Designing a minibinder against a bacterial DUF1540 domain

The surface covered by this binder was a patch of short strands and loops, with a small piece of helix, on a bacterial DUF1540 domain-containing protein. The binder was a helical minibinder of 84 residues, and mutations were tried one at a time, each on the running best. All structures here were computed, and so was every verdict on whether a mutation helped, hurt or made no difference; nothing was measured.

Target sequence: MPALVCSAQNCVYNNAMYCSRGDIEIGGQDAKVCQDTCCQSFEERKRDSAKSSMGSPSFHADIKCEAVHCKYNENCACHAEHVDVSGAAACCCDETECVTFDEER

Starting binder: DRIMEKIRKLIESIENEEEIEEFLKSDDFDEIVEKIIELASKREILKEMSEIMNEVYKEYGIHYAAFLSAILAEVELRMKERAR

A model of the two together, with the target as the first chain:
Amino acid sequence: MPALVCSAQNCVYNNAMYCSRGDIEIGGQDAKVCQDTCCQSFEERKRDSAKSSMGSPSFHADIKCEAVHCKYNENCACHAEHVDVSGAAACCCDETECVTFDEER
Amino acid sequence: DRIMEKIRKLIESIENEEEIEEFLKSDDFDEIVEKIIELASKREILKEMSEIMNEVYKEYGIHYAAFLSAILAEVELRMKERAR
């Protein structure tokens, strides 16, 4: 299970740059660069409960990944040791990205 | 540099996420963020920081990566707001 750090602080699952999900899904089936990927598990904090996180944070997650061109992708699962998801100003999943993505054919 | 040494000592003392949350609320965090904004404005180093974070995680562990991620995220937000 990769280590996961995420700066998408507007996500309800984000807690001090850690994710409270035990699993996430990265989209970007035809991604060629990091910007073409996204965290499909992102859910925006928009209400008065924006400072509440859902669940307990975890340092590792099962990561499903549609970005089949990434060198860490094996059978639609991520096998990297560390995954960094960015999106400090993200308001939707498309504004997040997996920065660890590396297209090496 | 005295700031870099203070950051290193802080990271070495942190063993859990609750200490990270306290750091994110501290005046030290705000000061570090402003210093990085000043330096980044002189050099375009932010473009490569995410690649550097993978290496930092491997060498120093997840708490160090989380600290750098928090710092860079706030730098990004403040720089975007100043540009608008």
């Amino acid at each position: 299970m990769p280590a996961l750090v995420c700066s998408a602080q507007n996500c309800v699952y984000n807690n001090a740059m850690y994710c409270s999900r035990g699993d996430i899904e990265i989209g970007g089936q035809d991604a060629k660069v990091c910007q073409d990927t996204c965290c499909q598990s992102f859910e925006e904090r928009k209400r008065d409960s924006a400072k509440s996180s859902m669940g307990s944070p975890s340092f590792h997650a099962d990561i499903k990944c549609e970005a089949v061109h990434c060198k860490y992708n094996e059978n639609c699962a991520c096998h990297a040791e560390h995954v960094d998801v960015s999106g400090a100003a993200a308001c939707c999943c498309d504004e997040t990205e997996c920065v660890t993505f590396d297209e090496e054919r | 540099d005295r700031i870099m040494e203070k950051i290193r000592k802080l990271i070495e003392s942190i063993e859990n996420e609750e200490e990270i949350e306290e750091f994110l609320k501290s005046d030290d965090f705000d000061e570090i963020v402003e210093k990085i904004i000043e330096l980044a404005s002189k050099r375009e180093i932010l473009k490569e920081m995410s690649e550097i974070m993978n290496e930092v995680y491997k060498e120093y562990g997840i708490h160090y990566a989380a600290f750098l991620s928090a710092i860079l995220a706030e730098v990004e937000l403040r720089m975007k707001e100043r540009a608008r």

The starting design served as the first running best. It could not be placed on the target with confidence, so it had no dependable contacts to compare against.

Mutant 1. With N54->Q in place in helix 4, the binder was predicted to bind about as well as before. Glutamine carries the same amide as asparagine on a longer arm, and in this mutant's model it hydrogen-bonded to target Y72. That contact brought no overall gain, and N54 stayed.

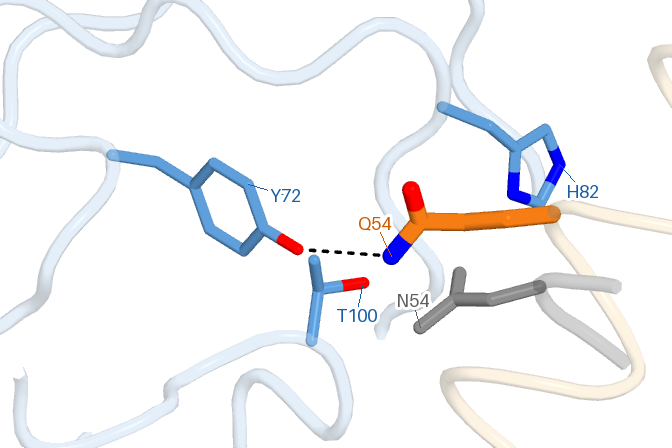
N54->Q near target Y72, H82 and T100, with the old side chain in gray, the new one in orange and target residues in blue. Dashes in these pictures mark polar contacts in a single prediction; the description keeps to bonds found in a majority of the models.

Mutant 2. Following A65->V in helix 5, the complex showed essentially unchanged predicted binding. Valine replaced a methyl group with a bulkier, branched hydrophobic side chain. Neither version had a reliable position on the target, so there was no telling whether the bulk fitted, and the mutation was dropped.

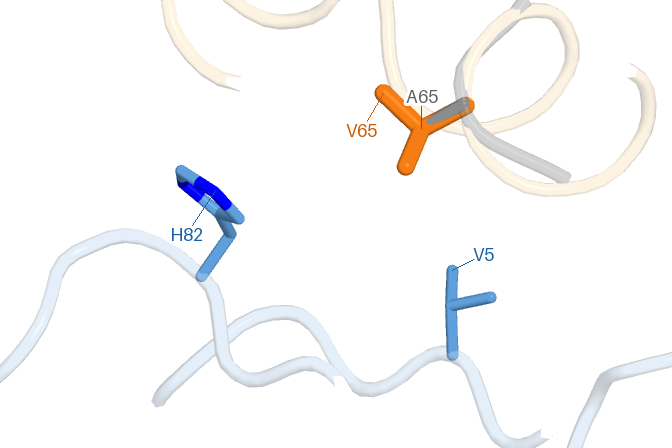
A65->V with target V5 and H82.

Mutant 3. Once E21->L was made in helix 2, the modelled interaction stayed much as in the running best. Trading a negative charge for a greasy side chain can pay off opposite a hydrophobic patch, but the binder's placement remained uncertain and no such pairing could be identified. E21 was retained.

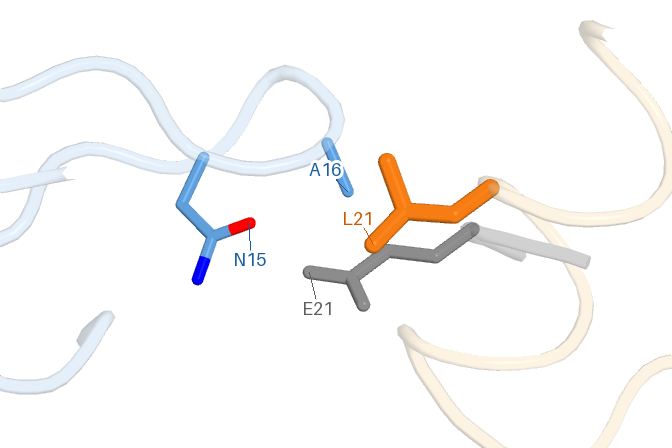
E21->L with target N15 and A16.

Mutant 4. The I20->F variant, also in helix 2, was predicted to preserve affinity. An aromatic ring offered a broader packing surface than isoleucine, yet the binder still found no settled orientation. The running best did not change.

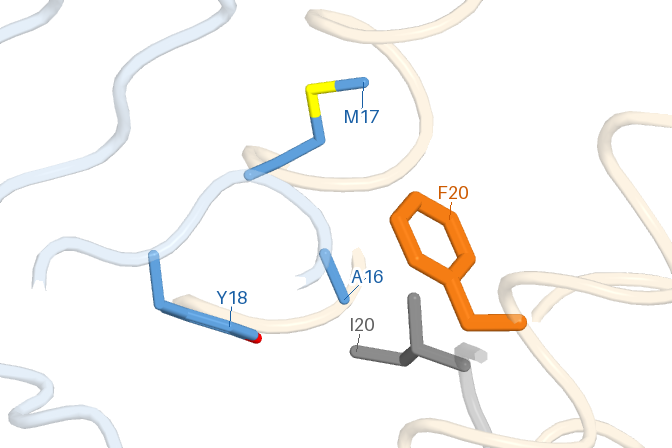
I20->F with target A16, M17 and Y18.

Mutant 5. Swapped into the running best, E74->D in helix 5 did little to alter computed binding. The mutation kept the negative charge and drew it closer to the backbone. No trustworthy contacts could be assigned to either acid, and glutamate stayed.

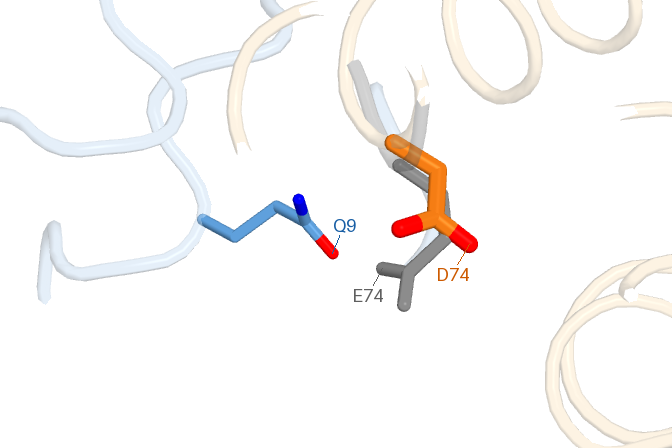
E74->D with target Q9.

Mutant 6. With L77->H in helix 5, the binder was expected to bind worse. Histidine is more polar than leucine and less favorable in a helix, and either property might have mattered. With both models uncertain in their placement, contacts could not explain the loss. L77 was kept.

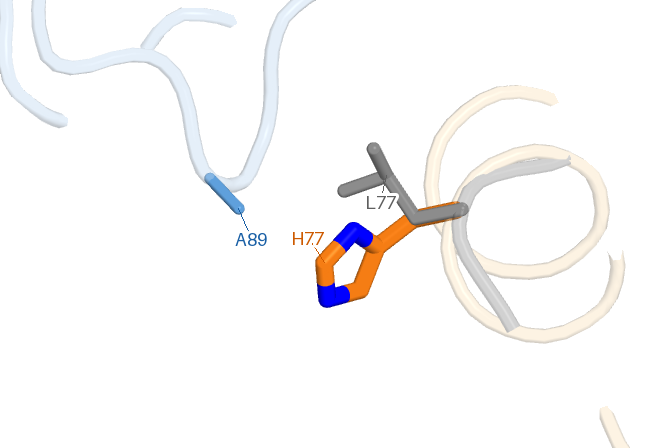
L77->H with target A89, the old binder laid onto the new pose.

Mutant 7. Following Y57->W in helix 4, predicted binding was about the same. Tryptophan kept the position aromatic while enlarging the ring system and removing the hydroxyl. The binder remained without a well-defined docking position, and the mutation was set aside.

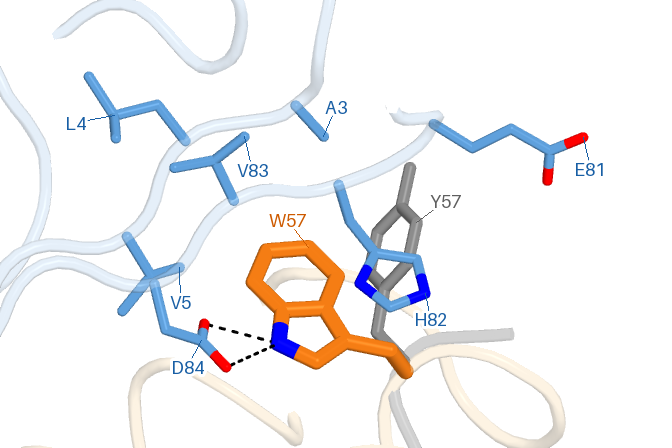
Y57->W with target A3, L4, V5, E81, H82, V83 and D84.

Mutant 8. Once H63->R was made in helix 5, the interaction was predicted to hold roughly steady. Arginine brought longer reach and a full positive charge, but no dependable target partner emerged for it, just as none had for histidine. H63 remained.

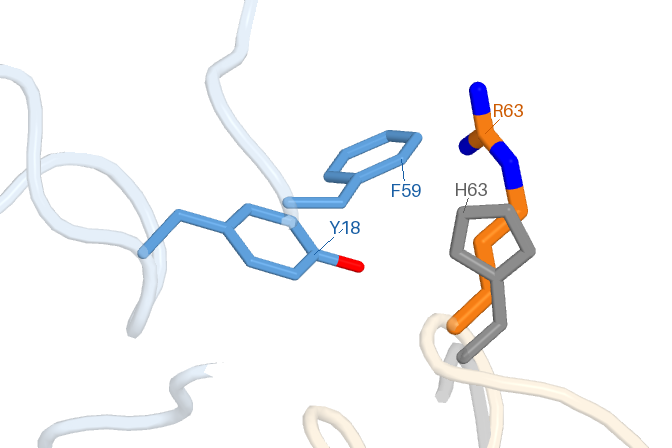
H63->R with target Y18 and F59.

Mutant 9. The Y57->N variant came out as affinity-preserving in the calculation. Replacing the helix 4 ring with a small polar amide had no more effect than enlarging it. Since none of these versions docked convincingly, the ties said little about what the position would need in a formed interface. Tyrosine stayed.

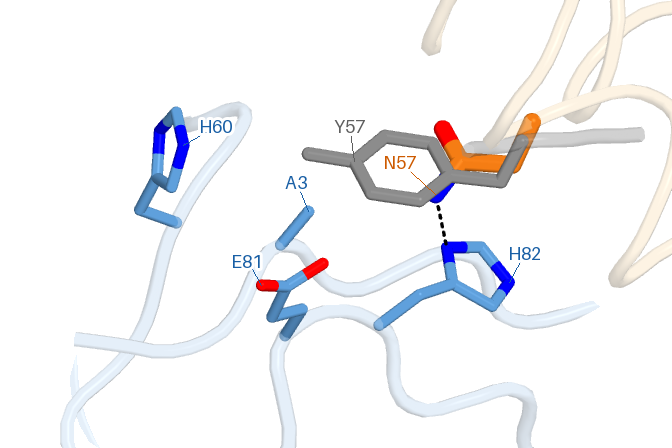
Y57->N with target A3, H60, E81 and H82.

Mutant 10. Introduced into the running best, N54->H left modelled binding about where it was. Histidine can donate and accept hydrogen bonds, but unlike glutamine at this helix 4 position, it yielded no credible placement on the target. Neither replacement improved on asparagine, which was kept.

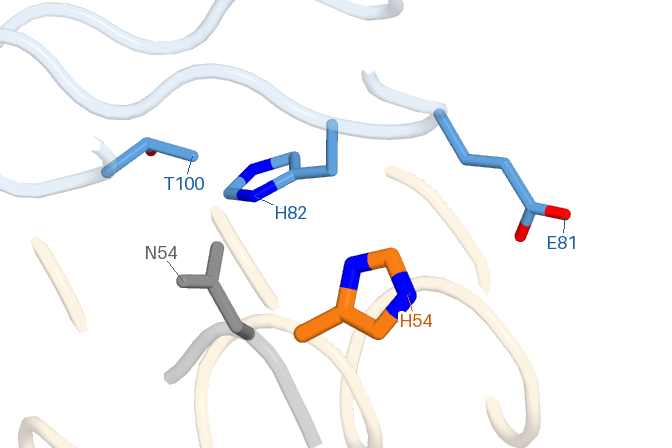
N54->H with target E81, H82 and T100.

Mutant 11. With I20->W in place, the binder was predicted to bind much as before. Like phenylalanine, the larger tryptophan left the binding arrangement unresolved. Aromatic bulk at this spot in helix 2 was apparently not what the design lacked, and I20 stayed.

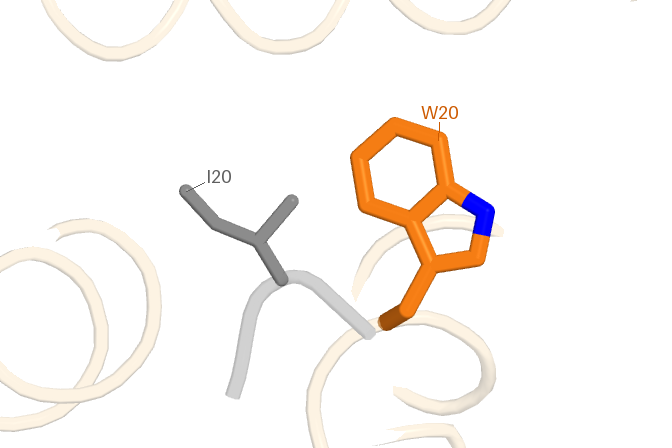
I20->W, with the old binder laid onto the new pose and no target residue close enough to draw.

Mutant 12. Following A70->L in helix 5, the complex showed little change in predicted binding. Alanine had no assignable contacts in the starting model, whereas leucine rested against target M17. Leucine and methionine are natural hydrophobic partners, but the pairing did not lift the design, and it was not carried forward.

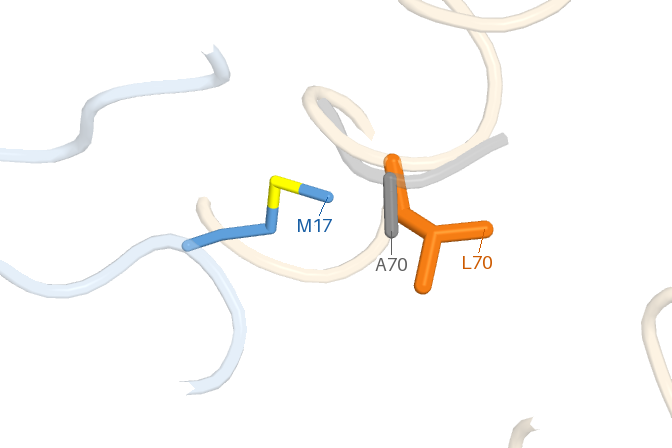
A70->L with target M17.

Mutant 13. Once M4->R was made in helix 1, the predicted interaction was greatly strengthened. The binder now took up a defined position on the target, although R4 itself made no lasting contact with it. The contacts therefore did not explain the gain. Replacing a hydrophobic side chain with a charged, helix-friendly one may have changed how the binder's own helices sat together. This mutant became the running best.

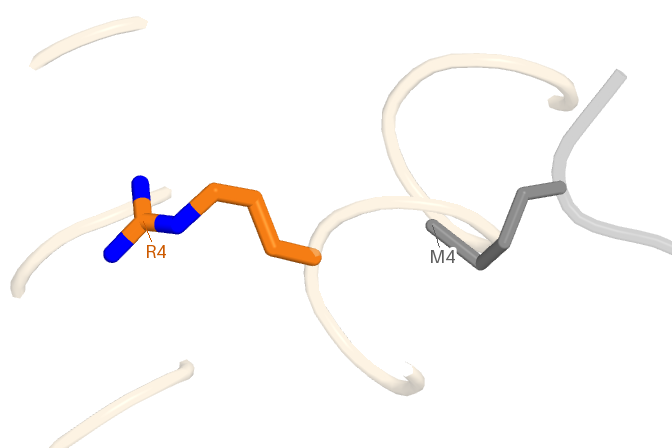
M4->R, with the old binder laid onto the new pose and no target residue close enough to draw.

Mutant 14. The I7->V variant, one turn further along helix 1, was predicted to enhance affinity. Neither isoleucine nor the slightly smaller valine touched the target consistently. A small adjustment of packing within the binder is a possible reason, though the contacts could not confirm it. V7 joined R4 in the running best.

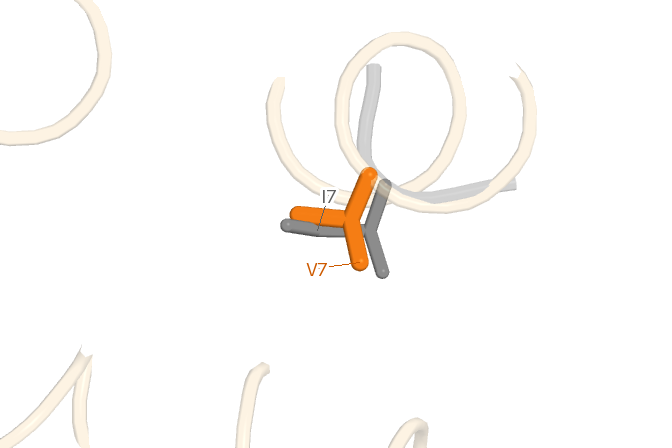
I7->V, with no target residue close enough to draw.

Mutant 15. Swapped into the running best, E76->Y in helix 5 severely impaired predicted binding. Glutamate had packed against target A88 and hydrogen-bonded to its backbone; with tyrosine, the whole binder lost its reliable placement. A flexible carboxylate is well suited to accepting hydrogen bonds from a loop's backbone amides, and a bulky, neutral ring probably could not fill that role. E76 was retained.

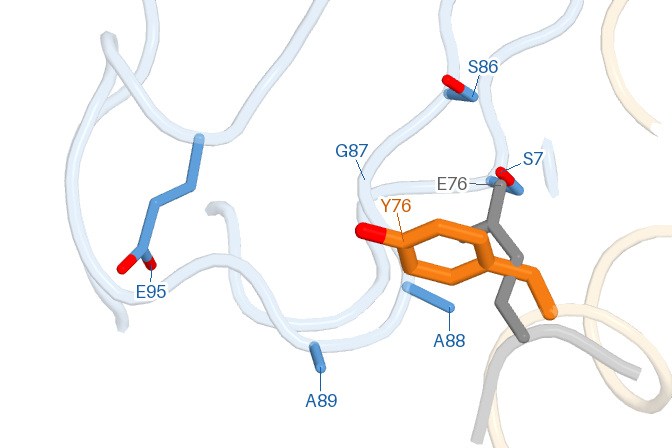
E76->Y with target S7, S86, G87, A88, A89 and E95, the variant laid onto the earlier design's pose.

Mutant 16. With A65->S in helix 5, the binder was expected to bind better. Alanine had packed against target H82, and serine kept that contact while adding a hydrogen bond to the same histidine. The likely benefit was a polar partner for H82 at little cost in size. Valine, which has no hydroxyl, had not helped here, though it was tried before the binder had a defined position. S65 was carried forward alongside R4 and V7.

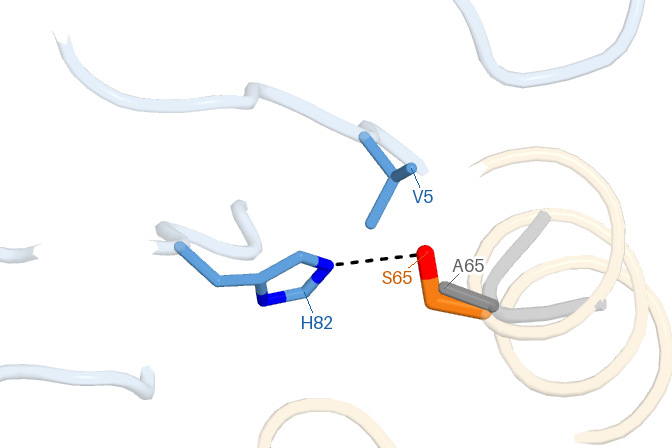
A65->S with target V5 and H82.

Mutant 17. Following S69->A in helix 5, predicted binding was essentially unchanged. Serine had packed against target V5 and M17 and hydrogen-bonded to the backbone of target S7. Alanine kept the packing and lost the bond. Either that bond contributed little or alanine's stronger preference for helices made up for it. The running best kept S69.

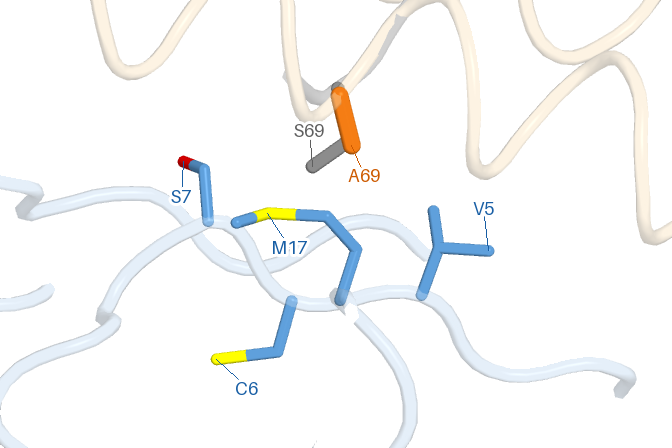
S69->A with target V5, C6, S7 and M17.

The best design overall was mutant 16, which carried M4->R, I7->V and A65->S. It was predicted to bind far better than the start, with a confidently modelled interface.

Final binder: DRIREKVRKLIESIENEEEIEEFLKSDDFDEIVEKIIELASKREILKEMSEIMNEVYKEYGIHYSAFLSAILAEVELRMKERAR

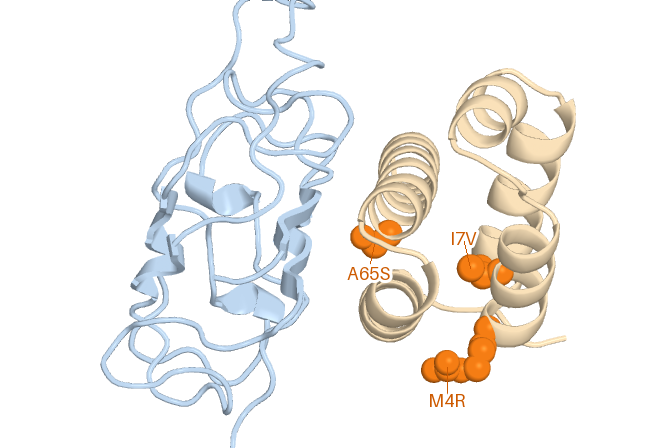
The final complex, with the target in pale blue, the binder in pale orange and the side chains that differ from the start as orange spheres.

What the predictions favored against this target was an interface carried by binder helices 4 and 5. On helix 5, the best-supported choices were a glutamate at 76, hydrogen-bonding to the backbone of target G87 and A88, and a small hydroxyl-bearing residue at 65, facing target H82. Position 69 accepted either serine or alanine against target V5 and M17. Hydrophobic side chains supplied much of the remaining cover: binder I62 lay on target V5, Y18 and F59, A66 on Y18, A70 on M17, and L77 on A88 and A89. Binder H63 hydrogen-bonded to target Y18 and packed against F59, while binder K80 leaned on target A89.

On helix 4, the model paired binder M53 with target H82 and D84, and the ring of binder Y57 with target A3 and H82. Polar side chains surrounded them: binder K58 formed a salt bridge with target E81, S50 hydrogen-bonded to D84, K47 reached the backbone of V99 and F101, and R43 rested against Q35. Apart from those at 65, 69 and 76, these interface side chains were either never varied or varied only before the binder had a settled position, so their preferences remained less certain.

The predictions argued strongly against tyrosine at binder position 76 and, on structurally weaker evidence, against histidine at 77. They also favored arginine at 4 and valine at 7, both without steady target contact, which suggests that this target needs a binder whose supporting helices present the binding face well.